# A minibinder against RsfS, side chain by side chain

The starting design is a 68-residue minibinder that rests its third and fourth helices against the ribosomal silencing factor RsfS from Actinomycetota, covering strands, neighboring loops and a helical stretch of the target.

Target sequence: MTAPRASAPIEPAQLADLVANYASDVKAQDIVELDLRGVLGYTDYFVVATGGSDRQVKAIHDRIHENMKKDHGLLPRRVEGVSESRWILMDYLDVIVHIFTAEAREYYRLEQLWGEAPKREIE

Starting binder: MSELVKKALELVKRIMAKRDDPDEEDYEELARVLDEIDMEEMKELWKEAGYSLPFALMGASEVVKRKQ

Modelled complex:
């Protein structure tokens, strides 16, 4: 059985926006899109978001996963970190989603590493 | 590629090979290597290790925190 094609292909920038907006819908904090085209060979964008607790980090993951599947027929190739929910990674190929607690986000300094990449803040 | 980056990549590979039962000593050694890595070396590690690096970093942080 072949998986149905739910929609036309989604451009990487549009995919990043979809993810960021789903995170915003559940009140994720400090949502940032990082444009890493030409910087990392394996993806086009990072979307970074913060949850106020491990439970909110998981809720952000759940919203993104459910809505990407329901609305666009897309599943992540790989998901890491769900059991601890201090840092969840969701690999949508052209977009990699990073969901942190505030402590983990500060600790790993992801934005500092890529601070010169073009970025867009999502409210 | 620096020797520190090569060592970190080797440790990440070992950690990923043992995902279900990682050796704490690998995480501890990775944490020590990462303490010595500069920003350019860390960027290189992200480029080479990709999504395996977040998993290994999560584990290394947990192991170091428990030993403190």
């Amino acid at each position: 059985m072949t998986a149905p094609r739910a929609s036309a292909p989604i451009e990487p920038a549009q995919l990043a926006d979809l993810v960021a907006n789903y995170a915003s819908d559940v009140k994720a904090q400090d949502i940032v899109e990082l444009d890493l085209r030409g910087v990392l060979g394996y993806t086009d964008y990072f979307v970074v978001a913060t949850g106020g607790s491990d439970r909110q980090v998981k809720a952000i993951h759940d919203r993104i996963h459910e809505n990407m599947k329901k609305d666009h027929g897309l599943l992540p190739r790989r998901v890491e970190g769900v059991s601890e929910s201090r840092w969840i990674l969701m690999d949508y190929l052209d977009v990699i989603v990073h969901i942190f607690t505030a402590e983990a986000r500060e600790y790993y300094r992801l934005e500092q590493l890529w601070g010169e990449a073009p970025k867009r803040e999502i409210e | 590629m620096s020797e520190l980056v090569k060592k970190a990549l080797e440790l990440v590979k070992r950690i990923m090979a043992k995902r279900d039962d990682p050796d704490e000593e690998d995480y501890e050694e990775l944490a020590r290597v990462l303490d010595e890595i500069d920003m350019e070396e860390m960027k290189e590690l992200w480029k080479e290790a990709g999504y395996s690096l977040p998993f290994a970093l999560m584990g290394a942080s947990e192991v170091v925190k428990r030993k403190q």

On binder helix 3, Met42 lies against target Leu113, Lys43 against target Trp114, and Trp46 among the target's aromatic and leucine side chains. On helix 4, Pro54, Leu57 and Met58 gather around target Trp87. Binder Arg19 and Glu62 form salt bridges with target Glu80 and Arg86, respectively.

All structures here are computed, so every effect on binding is a prediction rather than a measurement. Each step is compared with the reference, the best design so far, and its replacements are carried forward only if it improves on that design.

## Helices 3 and 4 across the aromatic surface

What happens when binder Trp46 goes to Phe and Glu62 to Asn?

Result: predicted affinity falls. Trp46 has a backbone hydrogen bond to target Tyr42 and broad nonpolar contacts, while Glu62 pairs with target Arg86. The variant cannot be placed reliably, and neither replacement can be blamed alone.

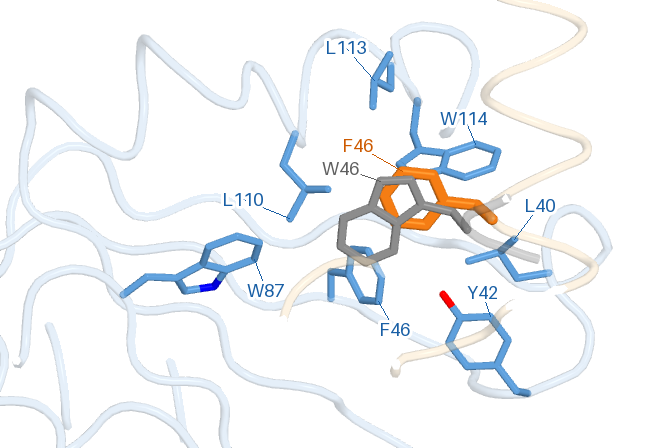
Binder Trp46 to Phe near target Tyr42, Trp87 and Trp114, with the old side chain gray, the new one orange and target residues blue. Here and below, any dashes link polar atoms that lie close in one sampled model; the discussion ignores those that don't recur across predictions.

How does the binder respond to changing Leu57 to Met?

Result: predicted affinity rises, and Met57 enters the reference. Like leucine, it touches target Trp87 and Tyr108, although the backbone hydrogen bond to Tyr108 is absent in this model. Binder Lys47 also gains contact with target Val39. An unbranched, flexible chain may fit more easily against these rings.

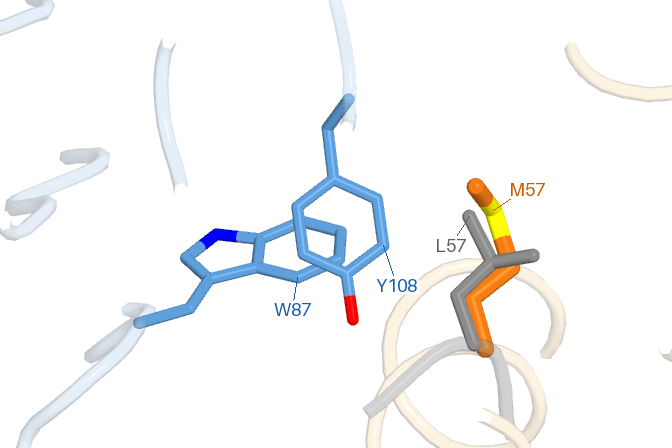
Binder Leu57 to Met beside target Trp87 and Tyr108.

What comes of changing binder Pro54 to Tyr, within helix 4?

Result: predicted affinity is about level, so the reference keeps proline. Tyrosine retains the contacts with target Trp87 and Leu89, reaches Glu80 and hydrogen-bonds to the Trp87 backbone. Target Glu80 gains a hydrogen bond from binder Tyr51 but loses its salt bridge to binder Arg19. Gains and losses may cancel.

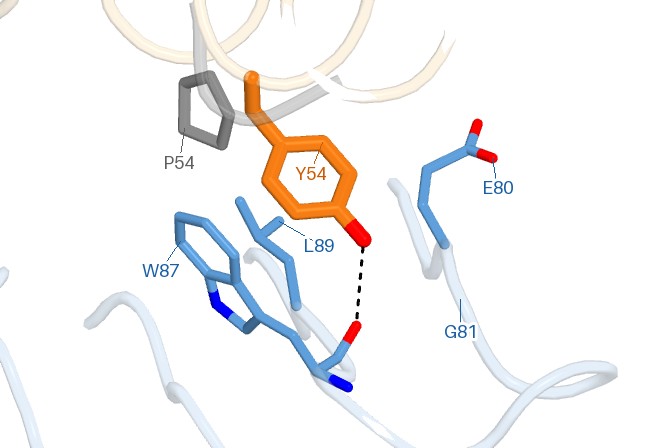
Binder Pro54 to Tyr with target Glu80, Trp87 and Leu89.

On helix 3, what follows from changing binder Lys43 to Tyr?

Result: predicted affinity falls sharply. Lysine lies along target Leu113 and Trp114, whereas the tyrosine variant has no dependable bound arrangement. The site may prefer a flexible, positively charged chain to a rigid ring.

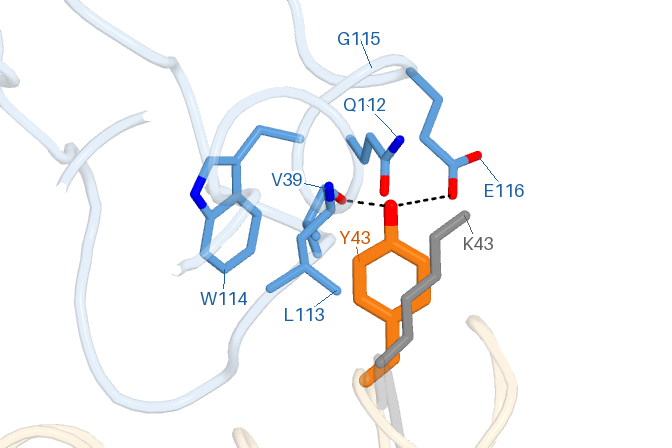
Binder Lys43 to Tyr near target Leu113, Trp114 and Glu116.

And if binder Pro54 goes to Ser?

Result: a large rise in predicted affinity brings Ser54 into the reference. Serine touches only target Trp87, giving up Leu89, but binder Trp46 now reaches target His98 and binder Tyr51 hydrogen-bonds to target Glu80. Tyrosine at 54 also permits that bond, at the cost of other contacts. Perhaps serine relieves proline's backbone constraint without adding bulk that disturbs its neighbors.

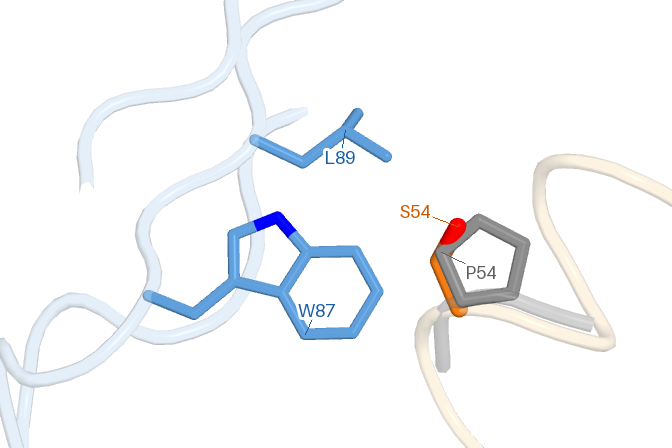
Binder Pro54 to Ser beside target Trp87 and Leu89.

## The end of helix 4

Binder Lys65 sits near the similarly charged target Arg86, so what does changing Lys65 to Asp do?

Result: predicted affinity falls. Opposite charges might be expected to pair, but the short aspartate finds no lasting partner. Lysine's packing against Arg86 disappears, as does the salt bridge from binder Glu62. Reach may matter more than charge at position 65.

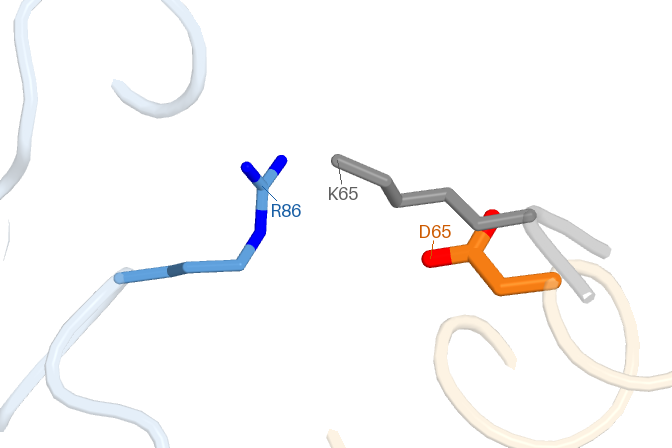
Binder Lys65 to Asp with target Arg86.

## The pocket around binder position 46

What is the effect of changing binder Trp46 to Arg?

Result: predicted affinity falls steeply. In the reference, the indole ring nestles among target Phe46, Trp87, His98, Leu110 and Trp114. No trustworthy placement emerges with arginine, whose charge is probably costly to bury in such nonpolar surroundings.

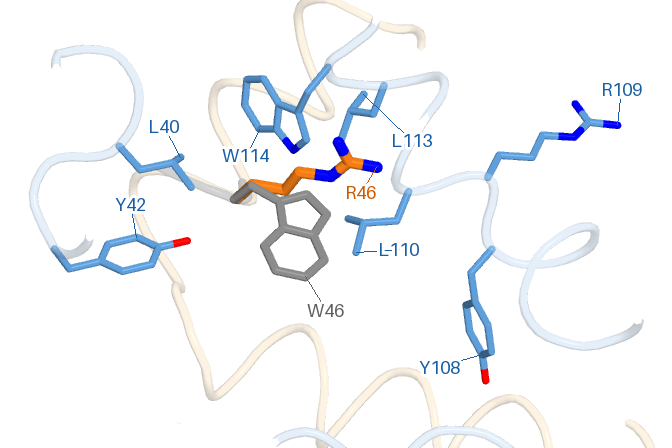
Binder Trp46 to Arg, overlaid on the reference pose, near target Tyr42, Leu110 and Trp114.

What about a small, uncharged replacement, binder Trp46 to Ser?

Result: again there is a large fall in predicted affinity. The binder's position becomes uncertain, so new contacts cannot be read. Serine presumably leaves most of the indole's space empty.

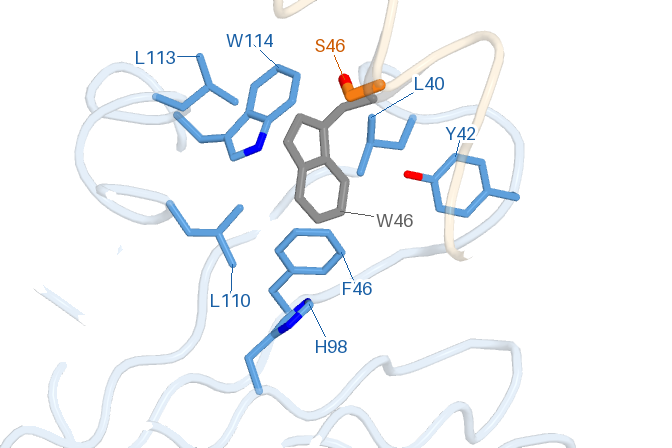
Binder Trp46 to Ser, overlaid on the reference pose, near target Phe46, His98 and Trp114.

## Helix 4 over the target's strands and Tyr108

How does the binder fare with Met57 to Tyr and Ser61 to Ala together?

Result: predicted affinity falls. In the current reference, target Tyr108 has a backbone hydrogen bond with Met57 and a hydrogen bond with Ser61. Both new residues touch that tyrosine, and Ala61 also meets target Tyr107, but the bonds are gone. Their loss is a plausible cause, though the replacements are not tested separately.

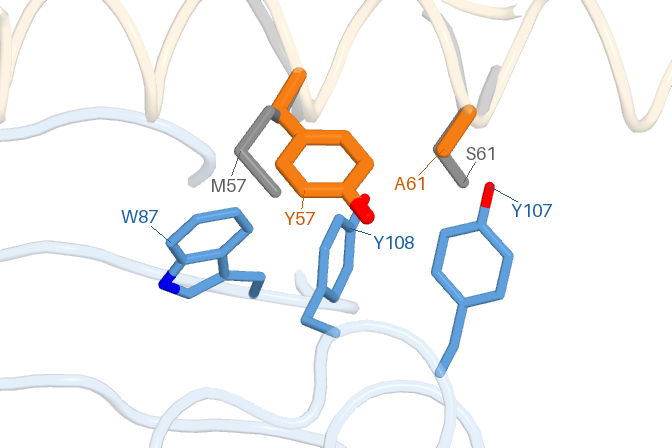
Binder Met57 to Tyr and Ser61 to Ala with target Trp87, Tyr107 and Tyr108.

Suppose binder Gly50 goes to Trp and Lys65 to Arg: which way does the prediction move?

Result: predicted affinity rises, and both replacements join the reference. Glycine only grazes target Tyr42, whereas tryptophan spreads across it and the strand residues Leu89, Asp91 and Ile96. Binder Met58 also gains target Leu89. Arg65 rests against target Arg86 much as lysine does. The newly covered surface suggests an explanation, but this step cannot divide the credit.

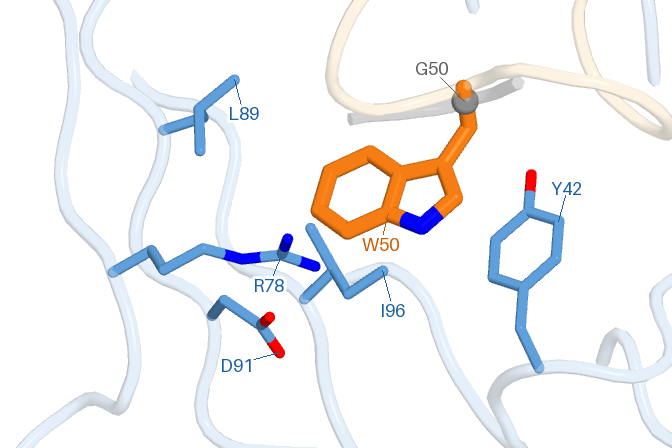
Binder Gly50 to Trp with target Tyr42, Leu89, Asp91 and Ile96.

What happens with a polar chain of similar length, binder Met58 to Gln?

Result: predicted affinity falls a long way. Methionine contacts target Glu80, Gly81, Trp87 and Leu89. Glutamine keeps only Trp87, adding a hydrogen bond to its backbone, and binder Trp46 loses touch with target Phe46. The new bond apparently cannot repay the lost packing and the cost of taking an amide out of water.

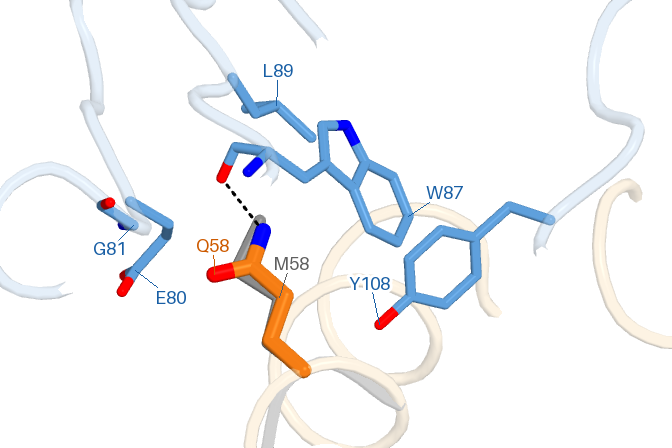
Binder Met58 to Gln among target Glu80, Gly81, Trp87 and Leu89.

## Around the target's Glu80 and Glu84

What does exchanging one aromatic for another, binder Tyr51 to Trp, do?

Result: predicted affinity falls sharply. Tryptophan still meets target Arg78, Glu80 and Leu89 and adds Val79, but tyrosine's hydrogen bond to Glu80 is lost. So are the salt bridge from binder Arg19 and some packing by binder Trp46 and Met58. The larger ring seems to unsettle an arrangement that suits tyrosine.

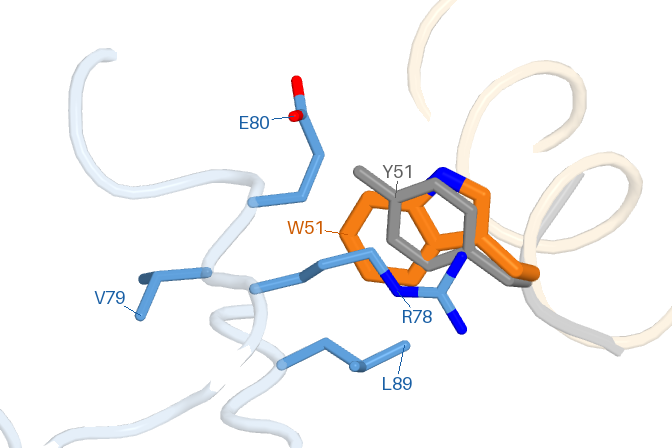
Binder Tyr51 to Trp with target Arg78, Val79, Glu80 and Leu89.

In a binder loop, what follows from changing Arg19 to Glu?

Result: predicted affinity falls. Arginine's salt bridge to target Glu80 vanishes, and glutamate makes no persistent contact with the target. A negative side chain is probably a poor neighbor for this acidic residue.

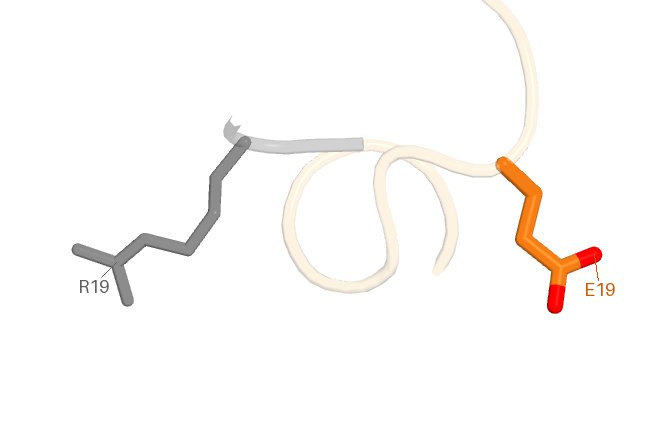
Binder Arg19 to Glu, with the old binder overlaid on the new pose and no target residue near enough to draw.

How does the opposite reversal, binder Glu62 to Lys, turn out?

Result: predicted affinity is essentially unchanged, and Glu62 stays. Lysine gives up the salt bridge to target Arg86 but removes a like-charge pairing with target Glu84, which now forms a salt bridge with binder Arg65. Because this target loop offers both charges, the trade may be even.

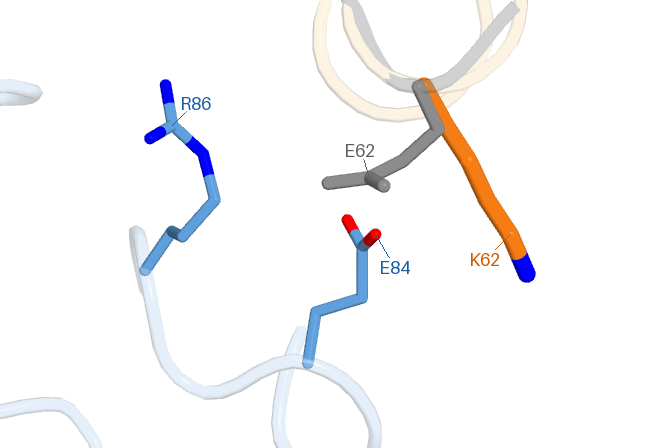
Binder Glu62 to Lys with target Glu84 and Arg86.

## The surface from target Tyr42 to Glu116

What if binder Lys43 goes to Met, similar in shape but uncharged?

Result: predicted affinity falls steeply. Methionine preserves the packing against target Leu113 and Trp114 but cannot make the salt bridge to target Glu116 seen in the current reference. Together with the tyrosine variant, this suggests that lysine's charge matters.

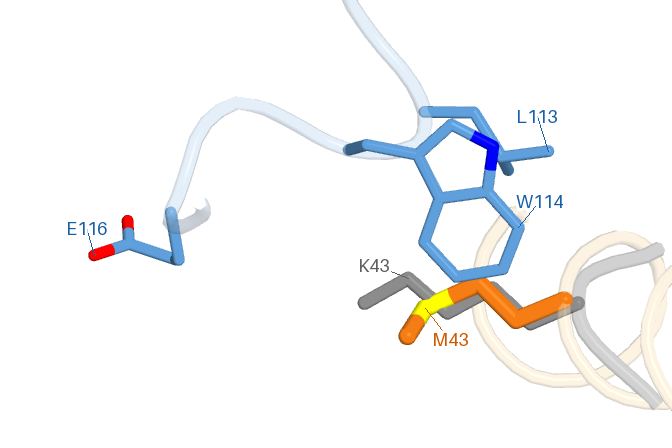
Binder Lys43 to Met beside target Leu113, Trp114 and Glu116.

Where do binder Trp46 to Met and Glu62 to Met lead?

Result: to a large fall in predicted affinity. The model gives no reliable complex to compare with the pocket contacts of Trp46 and the salt bridge of Glu62. Earlier steps make the missing indole the likelier cause, although this pair does not isolate it.

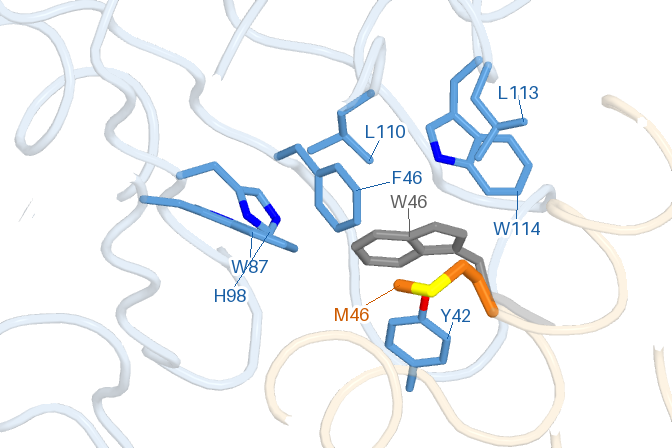
Binder Trp46 to Met, overlaid on the reference pose, among target Phe46, Trp87, Leu110 and Trp114.

What is the outcome of combining binder Trp50 to Tyr with Met57 to Thr?

Result: predicted affinity falls heavily. In the reference, Trp50 covers the target's strands and Met57 meets target Tyr108, but the variant's placement is too uncertain to interpret. A smaller ring may cover less, and threonine is short and less suited to helices. Either or both could contribute.

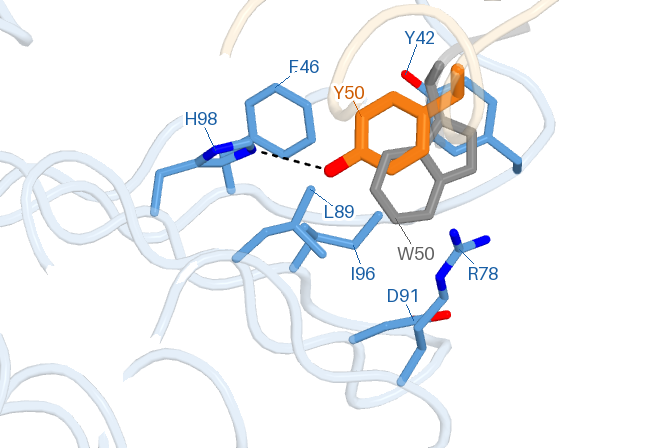
Binder Trp50 to Tyr near target Tyr42, Leu89, Asp91 and Ile96.

How does binder Trp46 to Tyr fare on its own?

Result: predicted affinity falls. Tyrosine keeps target Leu110, Leu113 and Trp114 but loses the strand residues Phe46, Trp87 and His98, along with the backbone hydrogen bond to Tyr42. A single ring appears to span only part of the pocket.

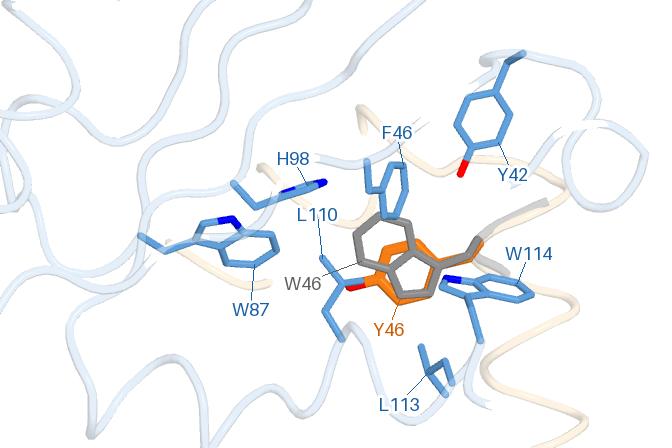
Binder Trp46 to Tyr among target Phe46, Trp87, His98 and Trp114.

## The whole interface

The best design of the series carries Gly50 to Trp, Pro54 to Ser, Leu57 to Met and Lys65 to Arg. Its interface is confidently modeled, and its predicted affinity is far above that of the start.

Final binder: MSELVKKALELVKRIMAKRDDPDEEDYEELARVLDEIDMEEMKELWKEAWYSLSFAMMGASEVVRRKQ

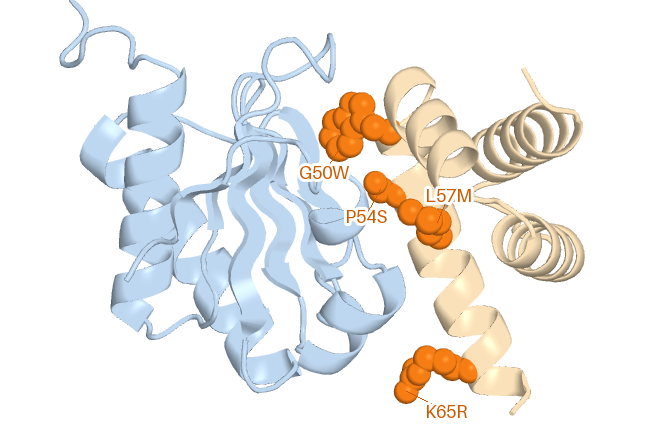
The final complex, with the target pale blue, the binder pale orange and side chains that differ from the start as orange spheres.

The predictions favor a binder with tryptophan at 46, filling the pocket between the target's strands and helix, and methionines at 57 and 58, against target Tyr108 and Trp87. Small serine is preferred at 54. Tryptophan at 50 and arginine at 65 are favored as a pair.

Around this core, they favor binder Lys43 facing target Glu116, and binder Tyr51 and Arg19 engaging target Glu80. Binder position 62 accepts either glutamate or lysine. They argue against smaller or charged residues at 46, uncharged ones at 43, glutamine at 58, a larger ring at 51, and acidic side chains at 19 or 65.